Shaping a nanobody against a tRNA methyltransferase domain

The target is a tRNA (guanine-N(1)-)-methyltransferase C-terminal domain-containing protein from Myxococcota, or possibly one domain of it: MRLALALVHYPVLDRSGETVTTAITNLDLHDMARSARTYGAERLFVVHPVAAQRALAERIKEHWVLGSGKRRIPDRAVALDVLSVVPSLDDVYSALSGSGRRGVEVWTTAAASRGLPVTSYAATRARLAQASDPVVILFGTGWGLAPEVIADADVRIEPIRAEASTGYNHLSVRAACAITLDRLLGDRNAG

The starting binder is a nanobody of 120 residues: QVQLVESGGGLVQAGGSLRLSCAASGFTISRYVTGWYRQAPGKQRELVAAIISDGLIHYADFVEGRFTISRGNAKNTVYLQMNSLSVEDTAVYYCATYITNDSGRLRQYWGQGTQVTVSS

Here is the predicted structure of the unmutated complex.
């Protein structure tokens, strides 16, 4: 079984539902790289169409993996080895399979169950255990992945919901990633 | 009103130097990522160099140590010093700044471009 993650900055939605591009943040890269390494994802793709933003991500990676950052904060250097910075989702698929999109199991997290069928975490875990193609889980920044990306997915994982009814549901992409990975790959026997 | 104005282009002989300026108004340029791009006739626009808010710098491989990006914060300006120019450097040079709002949405702003022509 092969598992990768993708942090998607385009195409994503803003609060008004318009398709936008978001900025890469240092915090997202470090936290999601640590989660990827902890749960055994082979790669964290950072997807961004803007060359200057990709250059920023590459400089962050290079600084912490190869240069003085490695000597100062070695845990960050180790985590960032999993990063690959690419312009588009098609580049993610091509990196994972010679057949491109057809050779990759594309999974998303769903913002809500309204409008499109979702898959429970239990069923998603079972599918992961039986996967023969590489799996990539897409995490959208901003107000989530654009609808065409969600519609293209092979699996739309059910929304993360708390037992308490607080009315607040604005998890950061880093938190959504960690919770999703733990529900799919966490040690359920530990407690 | 966000505005970027490039200047400093012109005609130069091979081996010569030019200094491009990208003057910003309506925002503080040092708070955001700024990039220099170029577009030669018949080619796609390509990144030349970028500088980010904390001063980290990136150069495209083809720069090969010949160009230097810098920032003059008191003048709200980003510069590109270009040395050892060759005919292959002939292009329109654009600066672009990427500004985020409170929701994290990235907006891209471009200048009008400045022509650099290198004669043999």
């Amino acid at each position: 079984m092969r598992l990768a993650l993708a942090l998607v900055h385009y195409p994503v939605l803003d609060r008004s539902g318009e398709t936008v591009t978001t900025a890469i943040t240092n915090l997202d890269l470090h936290d999601m790289a640590r989660s990827a390494r902890t749960y055994g994802a082979e790669r964290l793709f950072v997807v961004h169409p803007v060359a200057a933003q990709r250059a920023l991500a590459e400089r962050i990676k290079e600084h912490w993996v190869l240069g003085s950052g490695k000597r100062r904060i070695p845990d960050r250097a180790v985590a960032l080895d999993v990063l690959s910075v690419v312009p588009s989702l098609d580049d993610v698929y091509s990196a994972l399979s010679g057949s491109g999109r057809r050779g990759v199991e594309v999974w998303t997290t769903a913002a809500a169950s309204r409008g499109l069928p979702v898959t429970s975490y239990a069923a998603t875990r079972a599918r992961l255990a039986q996967a023969s193609d590489p799996v990539v889980i897409l995490f959208g920044t901003g107000w989530g992945l654009a609808p065409e990306v969600i519609a293209d997915a092979d699996v739309r994982i059910e929304p993360i919901r708390a037992e308490a009814s607080t009315g607040y549901n604005h998890l950061s992409v880093r938190a959504a990633c960690a919770i999703t990975l733990d529900r799919l790959l966490g040690d359920r026997n530990a407690g | 009103q966000v505005q970027l104005v490039e200047s400093g282009g012109g005609l130069v002989q091979a081996g010569g130097s030019l200094r491009l300026s990208c003057a910003a108004s309506g925002f503080t340029i040092s708070r955001y990522v700024t990039g220099w791009y170029r577009q030669a006739p018949g080619k796609q626009r390509e990144l030349v160099a970028a500088i980010i808010s904390d001063g980290l710098i990136h150069y495209a491989d083809f720069v090969e140590g010949r160009f230097t990006i810098s920032r003059g914060n008191a003048k709200n300006t980003v510069y590109l010093q270009m040395n050892s120019l060759s005919v292959e450097d002939t292009a329109v040079y654009y600066c672009a700044t990427y500004i985020t709002n409170d929701s994290g949405r990235l907006r891209q702003y471009w200048g009008q471009g400045t022509q650099v022509t290198v004669s043999s």

Numbering is sequential along each chain and follows no antibody scheme. The structures are computed, so every effect on binding drawn from them is a prediction rather than a measurement.

The site has two parts. A target helix bearing Ala51, Ala52, Gln53, Ala55, Leu56 and Arg59 meets mainly the nanobody's framework and its second binding loop, CDR2. The third loop, CDR3, lies along target Val20 to Ala23, where binder Gly104 and Leu106 form backbone hydrogen bonds.

What happens when Thr100Met and Ser103Thr are made together in CDR3? The design is predicted to bind worse than the start. Thr100 originally grazes target Ala23 and Ser103 rests against target Trp143. Both replacements add bulk, but the variant cannot be placed reliably on the target, and neither can be blamed alone.

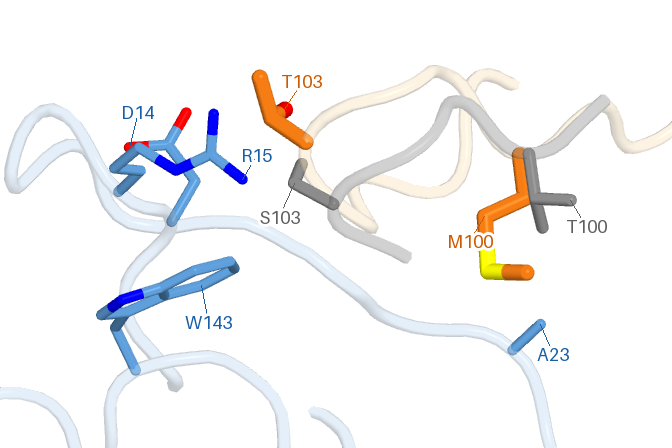
Thr100Met and Ser103Thr are shown with target Asp14, Arg15, Ala23 and Trp143, with old side chains gray, new ones orange and target residues blue. Only one of the repeated predictions is pictured each time, with dashes for its possible hydrogen bonds; a bond that most other predictions lack is treated as absent in the text.

How does the start respond to Ile52Trp with Gly104Lys? Predicted affinity decreases. Ile52 in CDR2 normally touches target Leu56, while Gly104 bonds to the backbone of target Ala23. The large indole may crowd the helix, though there is no trustworthy model of the complex to confirm it.

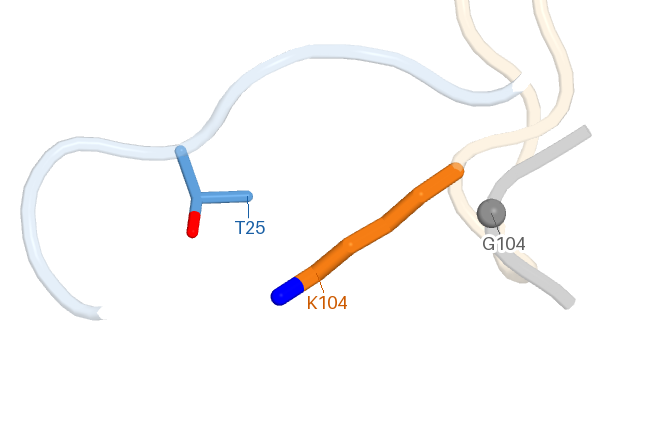
Gly104Lys is shown beside target Thr25.

What about Ser103Glu with Gly104His? This pair is predicted to be beneficial and becomes the best design so far. Position 103 trades its contact with target Trp143 for a salt bridge to target Arg15, and His104 keeps the backbone bond to Ala23. The charge pairing is a plausible cause, although this design alone cannot separate the substitutions.

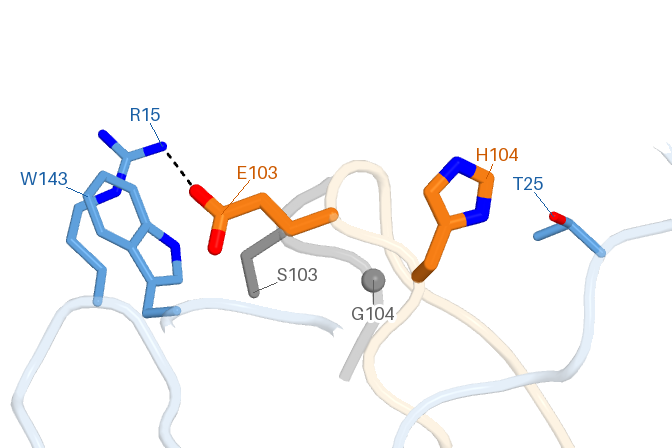
Ser103Glu and Gly104His are shown with target Arg15, Thr25 and Trp143.

With both carried forward, does His104Phe make a difference? It is predicted to be neutral, so histidine stays. The phenyl ring leans on target Thr25 to no evident advantage, and the bond to Ala23, which uses only main-chain atoms, persists.

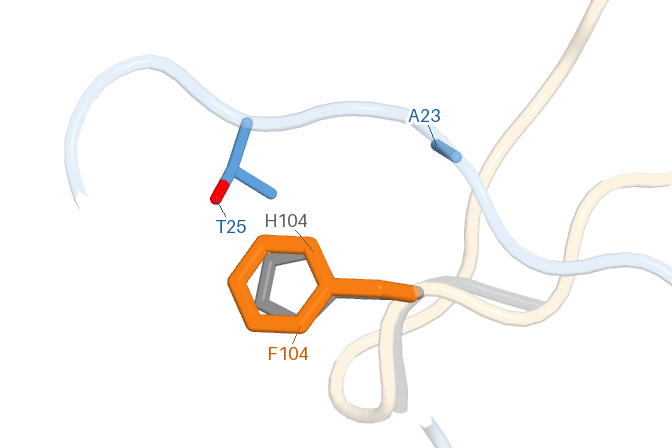
His104Phe is shown with target Ala23 and Thr25.

What if His58Tyr is combined with His104Gly? Predicted affinity is about the same, and neither is kept. Either ring at CDR2 position 58 lies against target Ala55. Gly104 retains the backbone bond, and binder Thr100 settles onto target Ala23.

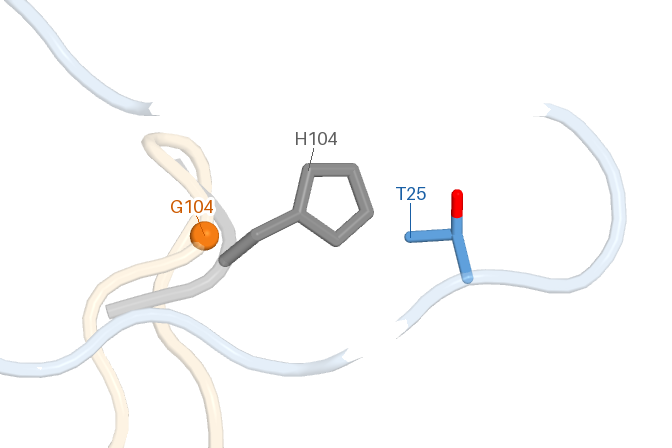
His104Gly is shown beside target Thr25.

And His58Tyr by itself? It too is predicted to be neutral and is left behind. Tyrosine covers target Ala55 as histidine does, while framework Tyr37 loses touch with target Ala51. Since this design fares like the previous one, histidine at 104 seems to offer little over glycine, which points to Glu103 as the source of the earlier gain.

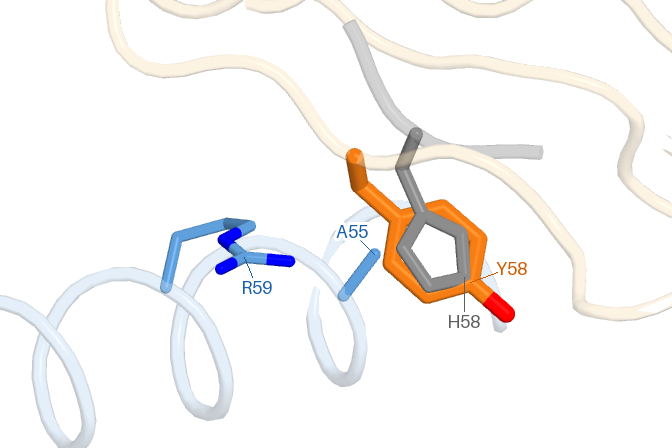
His58Tyr is shown with target Ala55 and Arg59.

How does Gln108Tyr, further along CDR3, fare? It brings a large predicted loss. Gln108 only brushes target Val50, and with tyrosine there no dependable binding arrangement emerges. So slight an original contact does not explain the size of the effect.

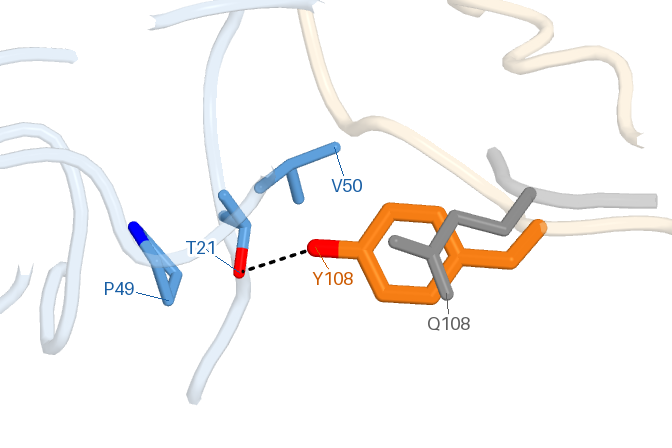
Gln108Tyr is shown with target Thr21, Pro49 and Val50.

What does Arg105Ile do in the middle of CDR3? Predicted affinity increases, and Ile105 joins the best design so far. Arginine forms a salt bridge with target Asp14 and touches target Val20, whereas isoleucine sits against both without a charge. Exposed salt bridges often yield little because their partners must shed water, so a compact hydrophobic group beside Val20 may be worth more.

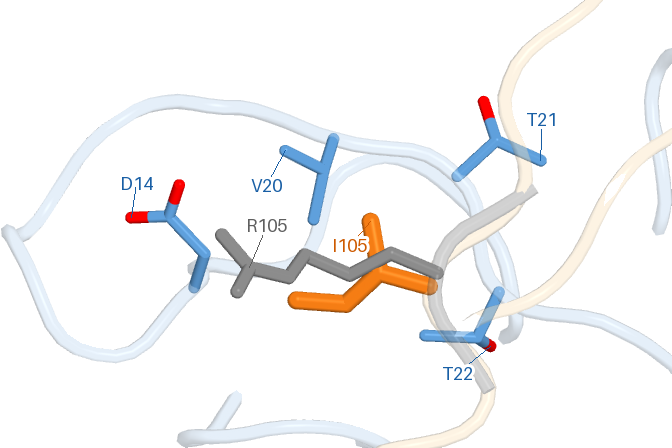
Arg105Ile is shown with target Asp14, Val20, Thr21 and Thr22.

On this new background, what comes of His104Asp? The predicted effect is neutral, and histidine remains. Aspartate gives up the contact that histidine now makes with target Thr25 but preserves the bond to Ala23. Again, the backbone appears to matter more here than the side chain.

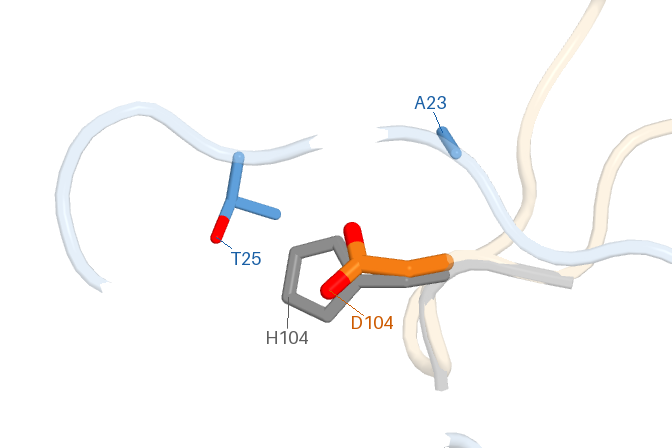
His104Asp is shown with target Ala23 and Thr25.

What is the effect of Gln108Phe? It is predicted to be strongly deleterious. Phe108 does reach target Val50, binder Tyr98 gains packing and a hydrogen bond with target Gln53, and binder Ile52 meets target Ala55. However, framework Tyr37 and Leu47 lose their packing against target Ala51 and Ala52 respectively, and binder Ile57 loses its backbone hydrogen bond to target Arg59. The ring may shift the nanobody's seat on the helix.

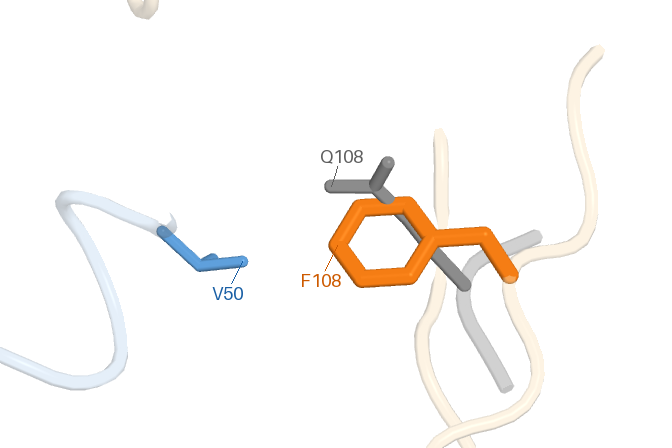
Gln108Phe is shown beside target Val50.

What follows from Leu106Ser? The design is predicted to bind far worse. Leu106 nestles among target Thr21, Thr22, Ala23 and Gln53, linking loop and helix, while its backbone bonds to Thr21. The serine variant has no reliable placement, perhaps because its side chain is too short to fill that space.

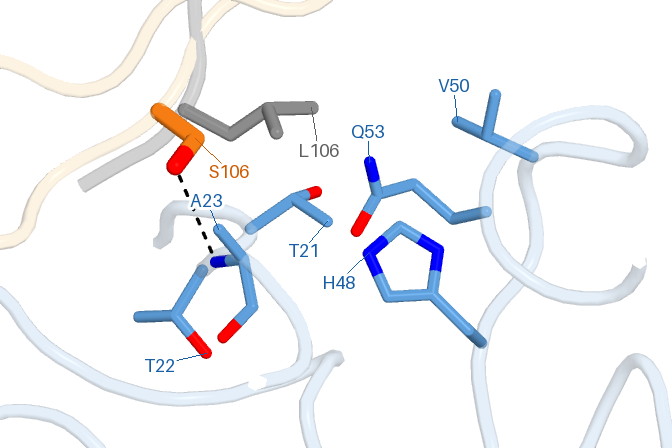
Leu106Ser is shown with target Thr21, Thr22, Ala23, His48, Val50 and Gln53.

How do Val33Trp in CDR1 and Leu56Tyr in CDR2 work together? Predicted affinity decreases sharply. Val33 skims target Ala52 and Gln53, and tryptophan skims only Ala52. Tyr56 presses on target Arg59 more fully than leucine does, but binder Tyr37, Leu47 and Ile52 lose contacts with target Ala51, Ala52 and Leu56 respectively. Bulk from either substitution could be holding the helix away.

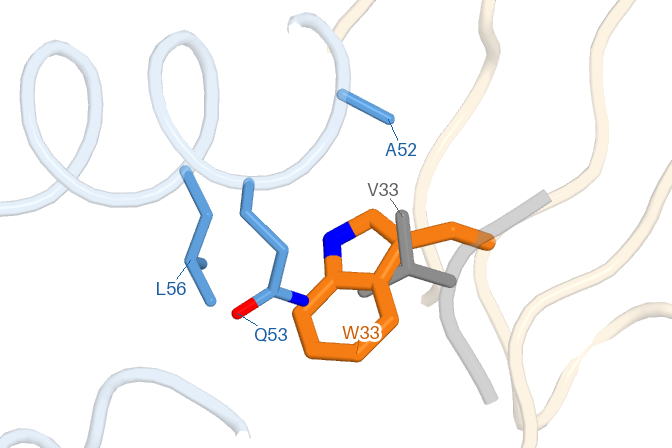
Val33Trp is shown with target Ala52, Gln53 and Leu56.

What about Val33Phe alone? The result is a large predicted loss. The ring lies on target Ala52 and binder Leu56 meets target Arg59, but Tyr37 loses both its packing with target Ala51 and its hydrogen bond to the Ala52 backbone. The bond from binder Ile57 to Arg59 also goes. An aromatic group at 33 seems too big for this close approach.

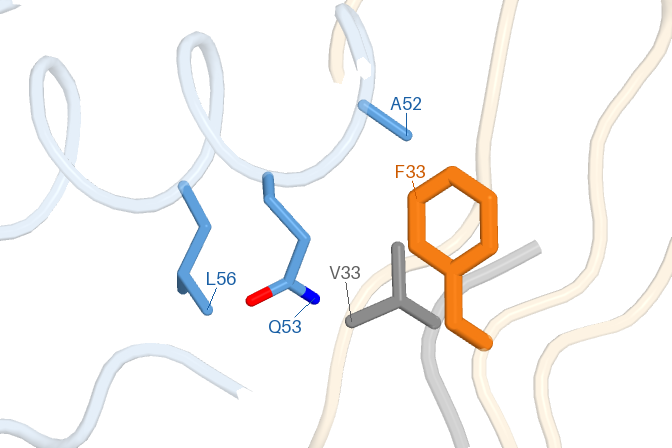
Val33Phe is shown with target Ala52, Gln53 and Leu56.

How does Leu106Tyr compare with the best design so far? It is predicted to bind much worse, and its position on the target is uncertain. The space that leucine occupies between the target's Thr21 loop and Gln53 probably cannot take a rigid phenol ring. Together with the serine result, this suggests a narrow range of acceptable sizes.

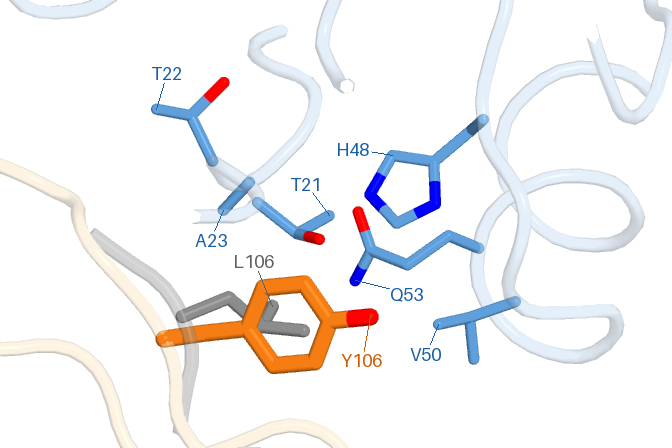
Leu106Tyr is shown with target Thr21, Thr22, Ala23, His48, Val50 and Gln53.

What happens with Ile52Leu and Tyr98Trp? The pair is predicted to be strongly deleterious. Leu52 keeps the contact with target Leu56 and adds Arg59, and Trp98 covers target Val50 and Ala52 as tyrosine does. Yet framework Tyr37 and Leu47 again lose their packing with Ala51 and Ala52. That may be the cost, though which substitution causes it is unresolved.

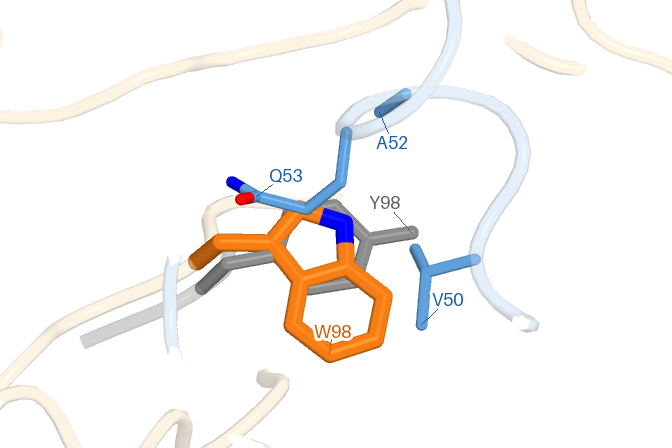
Tyr98Trp is shown with target Val50, Ala52 and Gln53.

What does Ile52Ser do? It gives a large predicted gain and is carried forward. Serine still touches target Leu56, and binder Val33, Ala50 and Leu56 now close around that same residue. The smaller side chain apparently makes room for the target's leucine to sink into a hydrophobic cradle.

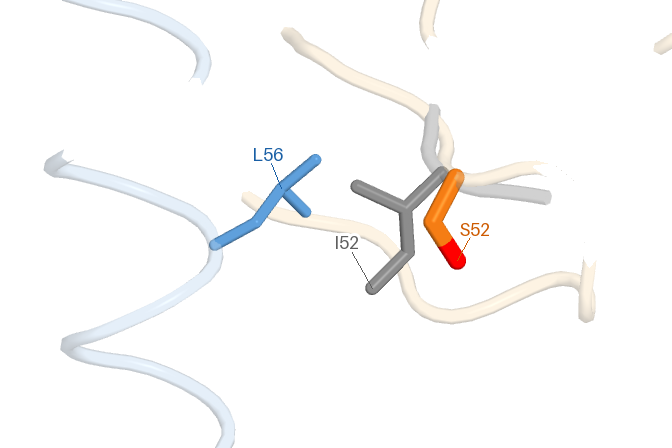
Ile52Ser is shown beside target Leu56.

With Ser52 in place, how does Leu106Gln fare? Predicted affinity is essentially unchanged, so leucine stays. Glutamine keeps the backbone bond to target Thr21 and exchanges packing against Thr22, Ala23 and Gln53 for packing against Thr21 and a hydrogen bond to Gln53. A polar side chain of similar size thus appears acceptable.

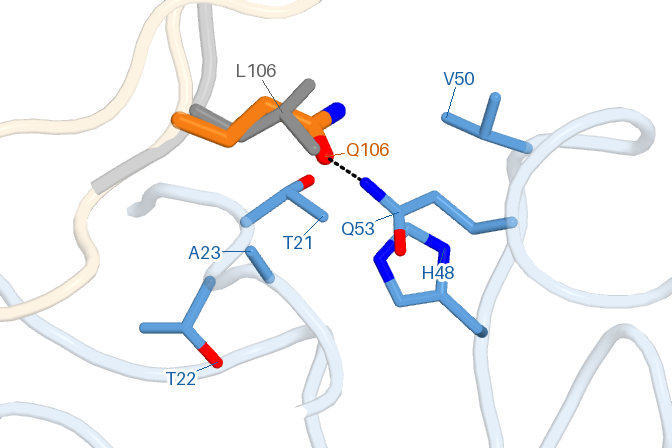
Leu106Gln is shown with target Thr21, Thr22, Ala23, His48, Val50 and Gln53.

The best design overall carries Ile52Ser, Ser103Glu, Gly104His and Arg105Ile. Its interface is modelled with confidence, and it is predicted to bind far better than the start: QVQLVESGGGLVQAGGSLRLSCAASGFTISRYVTGWYRQAPGKQRELVAAISSDGLIHYADFVEGRFTISRGNAKNTVYLQMNSLSVEDTAVYYCATYITNDEHILRQYWGQGTQVTVSS

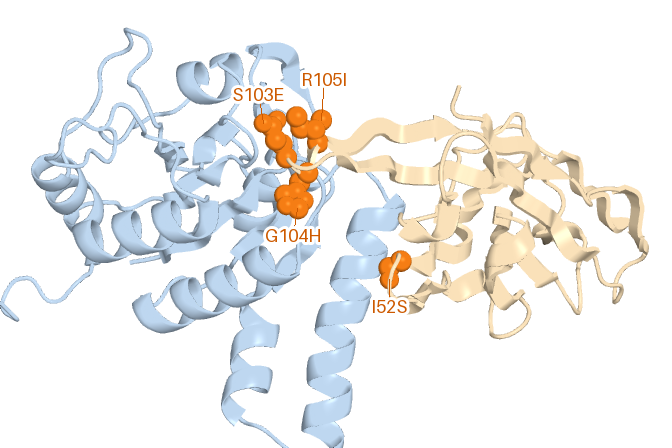
The final complex is shown with the target pale blue, the binder pale orange and the side chains that differ from the start as orange spheres.

At the target's helix, the predictions favor a close fit. Binder Tyr37, Leu47 and Tyr98 cover target Val50 to Ala52, histidine or tyrosine at 58 meets Ala55, and the Ile57 backbone bonds to Arg59. A small residue at binder position 52, surrounded by aliphatic neighbors, accommodates target Leu56.

Along CDR3, they favor glutamate at 103 facing target Arg15, isoleucine at 105 against target Val20, and a medium-sized leucine or glutamine at 106. The backbone bonds from 104 and 106 persist in the favored designs, while 104 accepts varied side chains. The predictions argue against aromatic rings at 33 and 108, a much smaller or larger residue at 106, and added bulk that wins a local contact while loosening the framework's hold on the helix.